Designing an antibody against a Colletotrichum DUF6590 protein

An arginine on a target loop, surrounded by side chains from both antibody chains, is the most distinctive residue of this site. The target is a DUF6590 domain-containing protein from the Colletotrichum orchidearum species complex, and the binder is an antibody Fv. All structures and effects here are model predictions, unverified by experiment.

Target: MRGPYGEEFYVGIRRFVVVANDEGHSNCVPILTYGGKGCRKNGVKARTHGIIYTSRKPHMVPGEPSLGFKEVKARLIDGETLSRESRINYAKICTVEHNVKVLLIGNVVKDDVRVISNAVDDCWQQKKQLQYQYGY

Starting design: VH: EVQLVESGGGLVQPGGSLRLSCAASGYTFTDYDINWVRQAPGKGLEWVGWISPYSGKSTYAADFKRRFTFSLDTSKSTAYLQMNSLRAEDTAVYYCAKEEITKEPQNTYLDVWGQGTLVTVSS VL: DIQMTQSPSSLSASVGDRVTITCSASQDIDKFLNWYQQKPGKAPKVLIYFASKLQSGVPSRFSGSGSGTDFTLTISSLQPEDFATYYCQQSEKDPLTFGQGTKVEIK

Structure prediction before any mutation:
């Protein structure tokens, strides 16, 4: 896909978990596989992540360090999948405007919804404490 | 070649105890969970539970939770099933099975089974 | 717990016949359904996983279909080596549960 000035853009699909809806947009956290390495990938802070899975139980990636948050289960609509390397980065809050075309591919099971909100809050609290400590 | 070999079955009296072994080879033991499944003579398959060599976590079917205990020796790539307070209805062939989990879609199934070991509980 | 019900309990068929085995779950299990074959005196062997995916090394005459609560295993042209008992098994949640089995006899 090319922009109005001839530059090239990569067009792809990214998956998110919606954590809050607001006027005109949603606050989300991304689901990433890190190229199939999960949190074993260099530079990834495993302690801000948790597993999202669609089978009966979570699966660790061989060599992956312990993740920071409890796994959550999702149920997907027919035809949609998540890889076993799928991880939520709870520290990377993203805004998705409601005018952006999105597809709802599933839901986190009800009993696990609180795990997500607590993980986002925990990561946010750590950022606020760090900013307060250094006067930001 | 992935292989699982059960051992330790035999004849035991009601109320007795027995420890089964499941020796694994041909794969990285800590990467895959081990399930235990039993089959009474002439009957169908009954799931006993699973243990994770990675996390050490276990889950048991309700009927076994108080009497059966899973354990591991990762240095020997071996899983164990400790059975206590055995009853006549525990007479069965006991299988261990390696659990496979697919990437996308995520699904679990028992891709490699041992040959089974017979436990007979009789007075 | 999720109950799995297979039908029929047994059947007899000739070599070359098309054989159909059904499996019903007591609740929606999506496609988390596996099929196993067990020959007398042997351990079970996985044939089909995730309702319809064929395990490596399993002949293409085996196929699976279904979603939700109702599932089917089909053998398109029965061979002498297909004499066995077949089990469905749900993998949606613990405890894992199996159907009661379907014995296929070749006559």

Numbering is sequential along each chain. Binder residues are marked VH or VL, and all others, including that arginine, R56, are the target's. Each design is built on and compared with the working design, which changes only when a new one beats it.

Q: What does F to Y at VL position 32 do?

A: Predicted binding is about level, so the working design stays. The phenylalanine in CDR-L1 rests against T54 and S55. Tyrosine hydrogen-bonds to the T54 backbone but gives up the S55 contact, apparently an even trade.

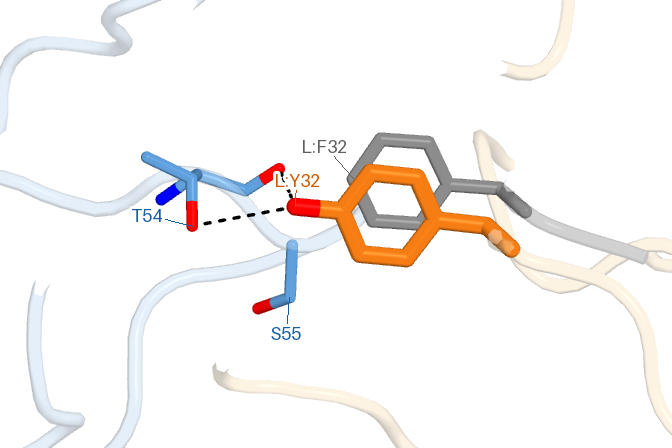
F to Y at VL 32 near T54 and S55, with the old side chain gray, the new one orange and target residues blue. Here and below, any dashes link polar atoms that lie close in one sampled model; only those that persist from model to model count as bonds in the text.

Q: What about D to I at VH 33, N to Y at VH 35, I to D at VH 101 and S to G at VL 91?

A: Together they bring a large predicted loss and no reliable placement on the target. Originally VH D33 pairs with K57, VH N35 hydrogen-bonds to R56, VH I101 touches H59 and VL S91 grazes R56. Losing polar partners for the basic residues may matter, but no single mutation can be blamed.

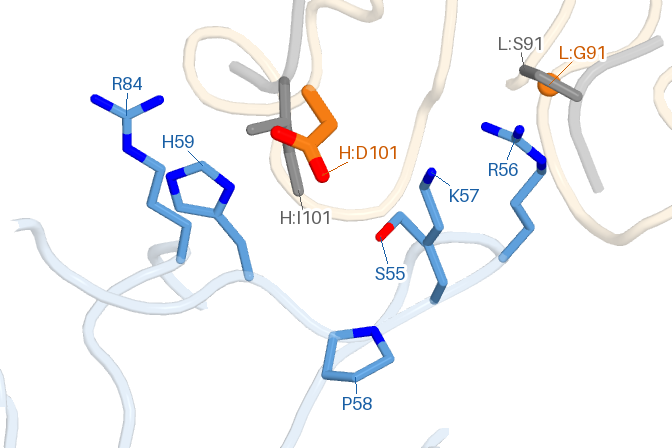
I to D at VH 101 and S to G at VL 91, overlaid on the earlier pose near R56, H59 and R84.

Q: And N to L at VH 35 alone?

A: This is predicted to weaken binding, and the pose becomes uncertain. Leucine is similar in size to asparagine but cannot accept its hydrogen bond from R56, which probably needs a polar partner here.

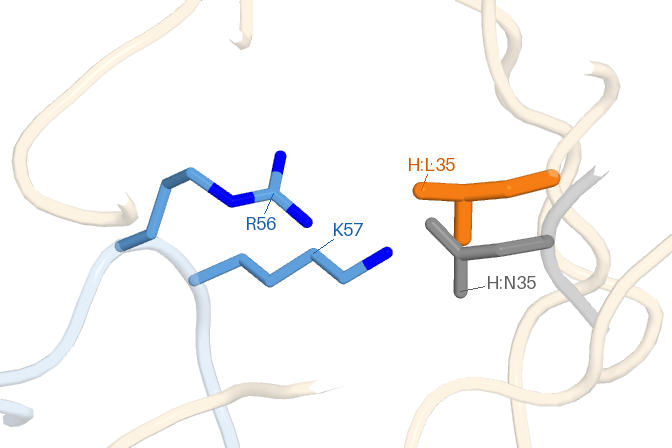
N to L at VH 35, near R56 and K57.

Q: What follows from W to L at VH 50, Y to H at VH 54, E to K at VH 104 and D to Y at VL 94?

A: The set comes out far behind in the prediction, with no dependable pose. It replaces the rings lying against K57 and M60, reverses the charge of a hydrogen-bond partner of T81, and removes the VL D94 salt bridge to R56. Any of these could contribute.

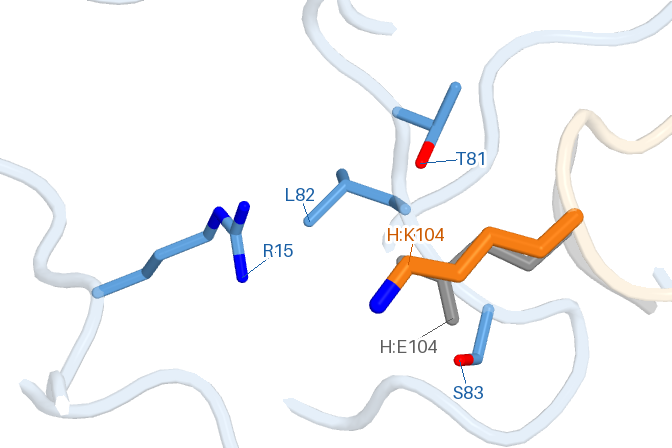
E to K at VH 104, near T81, L82 and S83.

Q: Suppose CDR-H3 takes E to G at VH 99, T to A at 102, K to R at 103 and E to S at 104?

A: The combination is computed to be strongly unfavorable, and its placement is unresolved. VH E99 bridges both R56 and K57, which glycine cannot do. That is a plausible cause, though the other mutations also alter residues facing T81, R84 and E85.

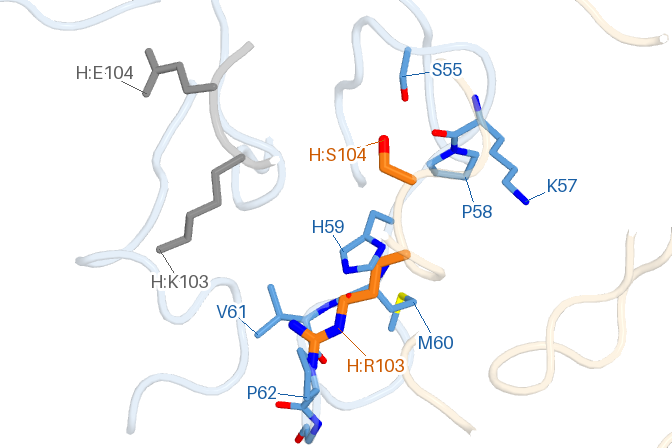
K to R at VH 103 and E to S at VH 104, overlaid on the earlier pose, with target residues including K57, H59 and M60.

Q: How do D to N at VH 33, K to S at VH 103, Q to L at VH 106 and E to M at VL 92 fare?

A: They are predicted to weaken binding greatly, leaving no trustworthy pose. The charges that pair with K57, E85 and K73 all disappear, as does the VH Q106 amide that bonds to the L82 and S83 backbone. Their individual costs cannot be separated.

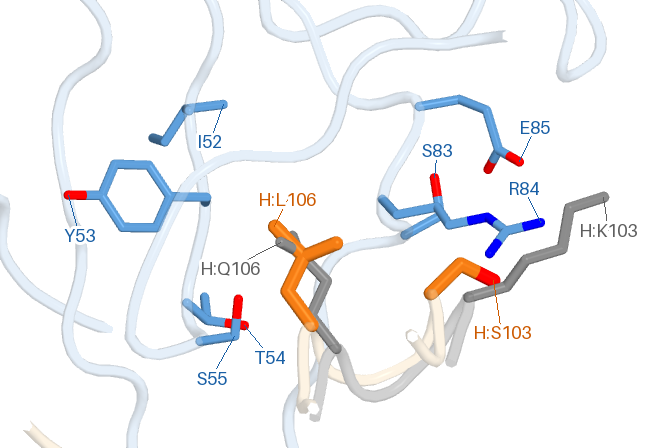
Q to L at VH 106 and K to S at VH 103, overlaid on the earlier pose near Y53, S83, R84 and E85.

Q: What does E to F at VL 92 do?

A: The prediction hardly moves, and the mutation is not kept. This CDR-L3 position loses its salt bridge to K73 but retains its backbone hydrogen bond there, and the ring settles against R75. VH K103 also slips off R84. The new packing may offset the lost charge.

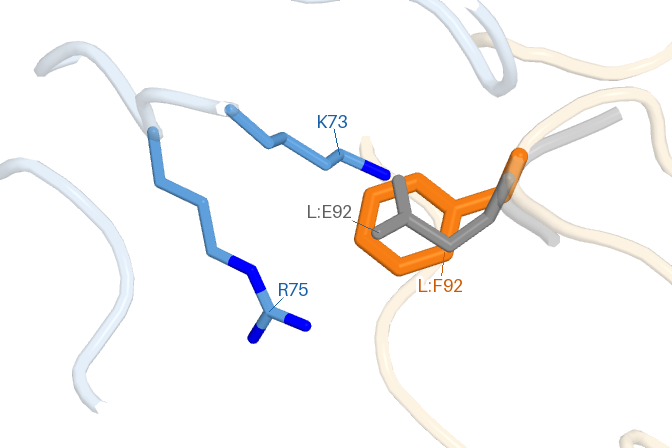
E to F at VL 92, near K73 and R75.

Q: What about K to D at VH 103, E to D at VH 104, S to Y at VL 91 and D to T at VL 94?

A: The result is a large predicted loss, without a credible pose. An acid replaces the partner of E85, the side chain reaching T81 shortens, and R56 loses an acidic partner while gaining a bulky neighbor. Repulsion and crowding are both possible.

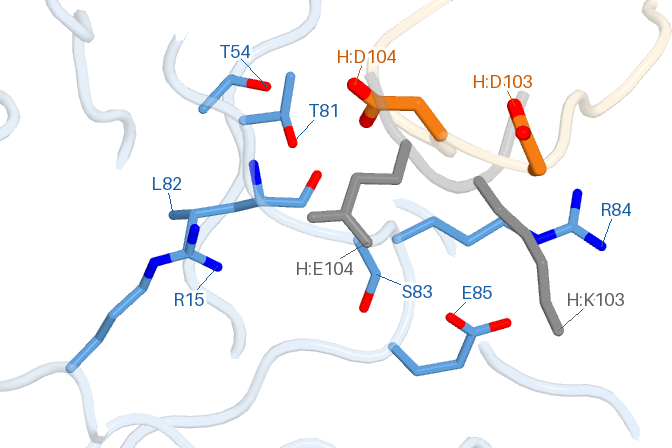
K to D at VH 103 and E to D at VH 104, overlaid on the earlier pose near T81, R84 and E85.

Q: What happens with Q to N at VH 106?

A: It comes out behind in the prediction, with an uncertain pose. Glutamine fits against Y53, S83 and R84 while hydrogen-bonding to the L82 and S83 backbone. Asparagine has the same amide but is one carbon shorter, so reach probably matters.

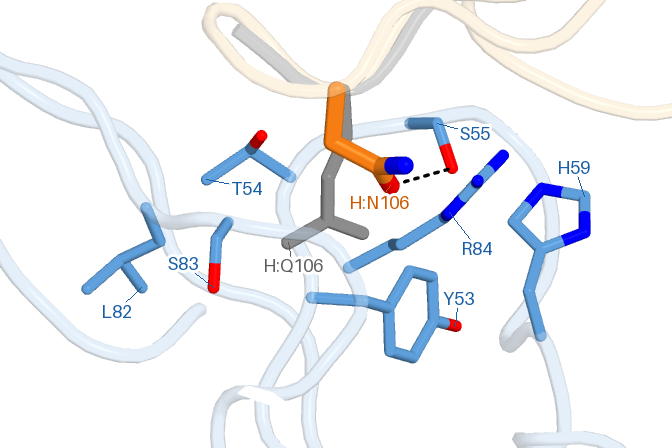
Q to N at VH 106, near Y53, L82, S83 and R84.

Q: And D to S at VH 33?

A: Binding is predicted to weaken, and the antibody has no clear placement. Serine is polar but cannot replace this CDR-H1 salt bridge to K57, suggesting that the charge itself counts.

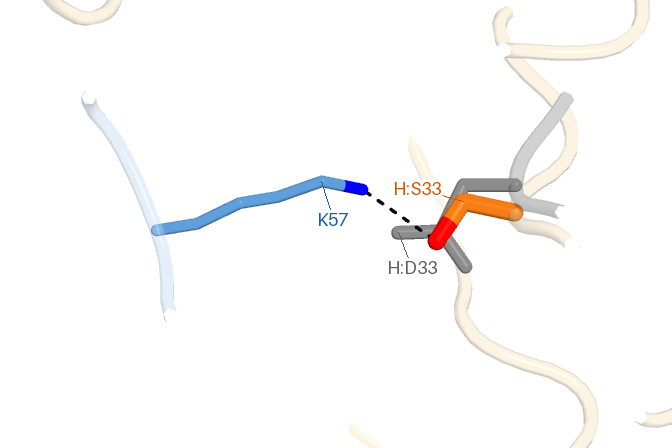
D to S at VH 33, beside K57.

Q: What does Q to Y at VH 106 do?

A: It is computed to be very unfavorable, with no reliable pose. A rigid ring probably cannot reproduce the amide's backbone hydrogen bonds in the space available. Taken with asparagine, this suggests a position that selects for both length and shape.

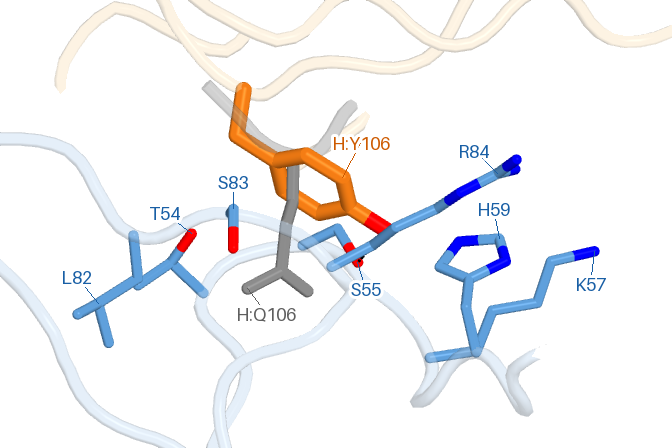
Q to Y at VH 106, near T54, L82, S83 and R84.

Q: How does Y to L at VH 54 fare?

A: It gives a predicted gain and enters the working design. This CDR-H2 position still lies against M60 but loses its hydrogen bond to the E64 backbone. VH K103 also loses its packing on R84, and VH E104 its hydrogen bond to T81. Leucine may suit the nonpolar methionine, but the contacts do not explain the gain.

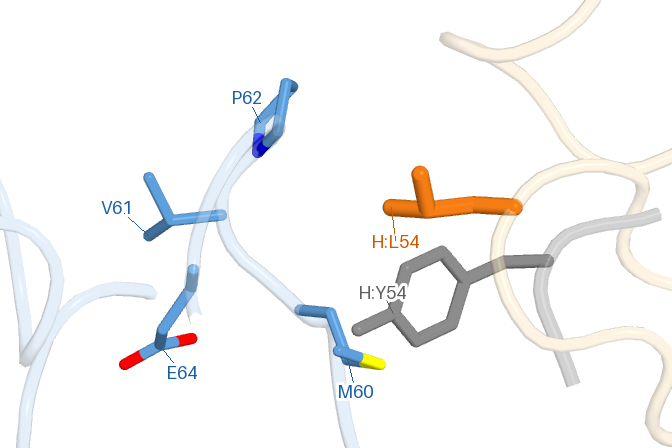
Y to L at VH 54, near M60, P62 and E64.

Q: What about P to D at VH 105?

A: This is predicted to strengthen binding and is carried forward. Both residues touch T81, so the differences lie next door: VH K103 now packs against R84 and pairs with E85, while the VH E104 backbone hydrogen-bonds to T81. Removing proline's rigid ring may let CDR-H3 settle better.

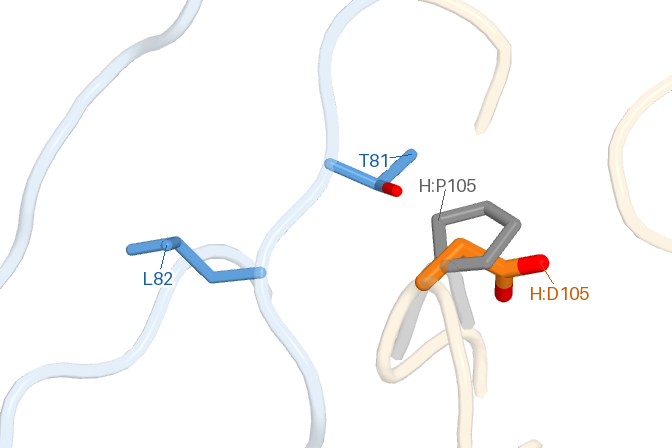
P to D at VH 105, near T81 and L82.

Q: Suppose VL takes F to H at position 32, S to M at 91, K to N at 93 and D to K at 94?

A: The design falls far behind in the prediction and is set aside. VL H32 bonds to the T54 backbone but loses the phenylalanine's packing, VL M91 only grazes R56, and VL N93 and VL K94 make no lasting contact. R56 loses VL D94 and VH N35 as partners and engages VH D33, while VH E99 releases K57. The charge reversal at VL 94 may drive this rearrangement, but it is not tested alone.

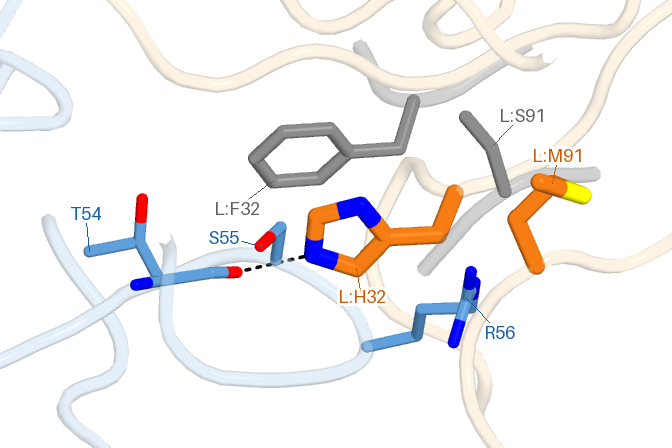
F to H at VL 32 and S to M at VL 91, near T54, S55 and R56.

Q: What does I to L at VH 101 do?

A: It brings a predicted loss. Leucine still touches H59 and R84, but the backbone hydrogen bond to R84 goes. VH K103 also loses its R84 packing and E85 salt bridge, and VH T108 its packing against R56. Isoleucine's branch close to the backbone may help hold the loop's shape.

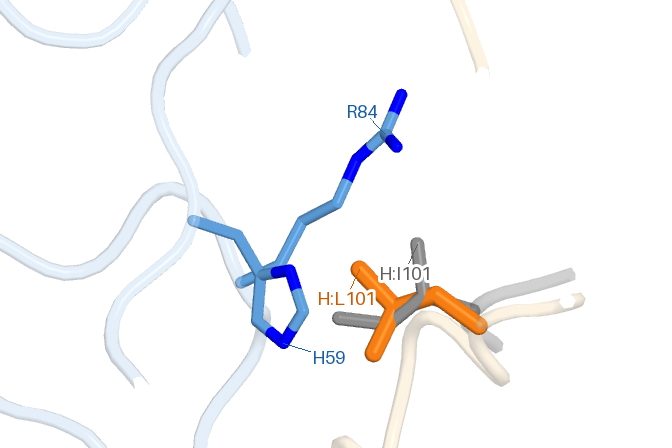
I to L at VH 101, near H59 and R84.

Q: And K to D at VH 103 alone?

A: The mutation is computed to be unfavorable. Aspartate keeps the backbone pairing with R84 and gains a salt bridge to it, but now puts a negative charge beside E85, the lysine's former partner. VH I101 also loses its hydrogen bond to R84. These costs appear to outweigh the new bridge.

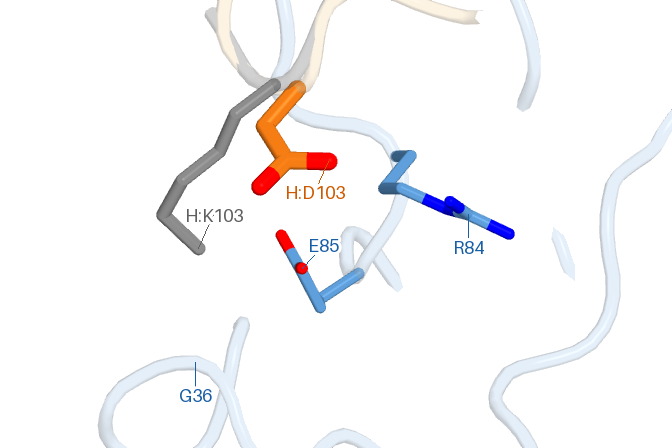
K to D at VH 103, near R84 and E85.

Q: What follows from T to R at VH 30, S to T at VH 58, D to E at VL 30 and S to A at VL 91?

A: They come out ahead in the prediction, and all are kept. VL D30 sits near the like-charged D78, whereas the longer glutamate packs against R75, forms a salt bridge with it and hydrogen-bonds to the L76 backbone. Neither VH position makes lasting contact before or after, and VL 91 still only brushes S55 and R56. The glutamate is the likeliest contributor, although no design isolates it.

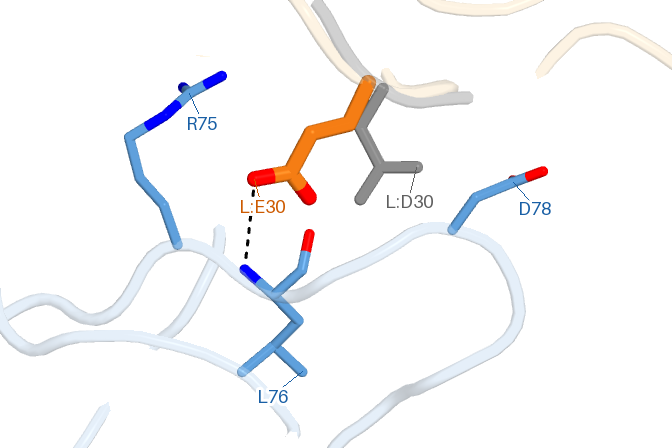
D to E at VL 30, near R75, L76 and D78.

This design is the best overall, with a large predicted gain over the start and a confidently modelled interface. It carries VH R30, L54, T58 and D105, with VL E30 and A91.

Final design: VH: EVQLVESGGGLVQPGGSLRLSCAASGYTFRDYDINWVRQAPGKGLEWVGWISPLSGKTTYAADFKRRFTFSLDTSKSTAYLQMNSLRAEDTAVYYCAKEEITKEDQNTYLDVWGQGTLVTVSS VL: DIQMTQSPSSLSASVGDRVTITCSASQDIEKFLNWYQQKPGKAPKVLIYFASKLQSGVPSRFSGSGSGTDFTLTISSLQPEDFATYYCQQAEKDPLTFGQGTKVEIK

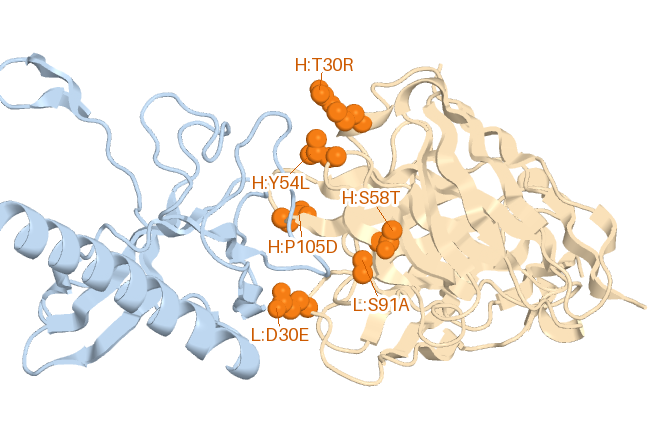
The final complex, with the target pale blue, the binder pale orange and side chains that differ from the start as orange spheres.

The predictions favor acidic and polar partners around R56 and K57: aspartate at VH 33 and asparagine at VH 35, along with VH E99 and VL D94, which are only changed in groups. Along T81 to E85, they favor a CDR-H3 with isoleucine at VH 101, lysine at 103, aspartate over proline at 105, and glutamine at 106 to reach the target backbone. Leucine at VH 54 suits M60 and P62, and glutamate at VL 30 probably suits R75. VL 32 tolerates tyrosine and VL 92 phenylalanine, without predicted benefit. The changes to avoid are stripping partners from R56 and K57, placing an acid beside E85, reshaping VH I101, and shortening or enlarging VH Q106.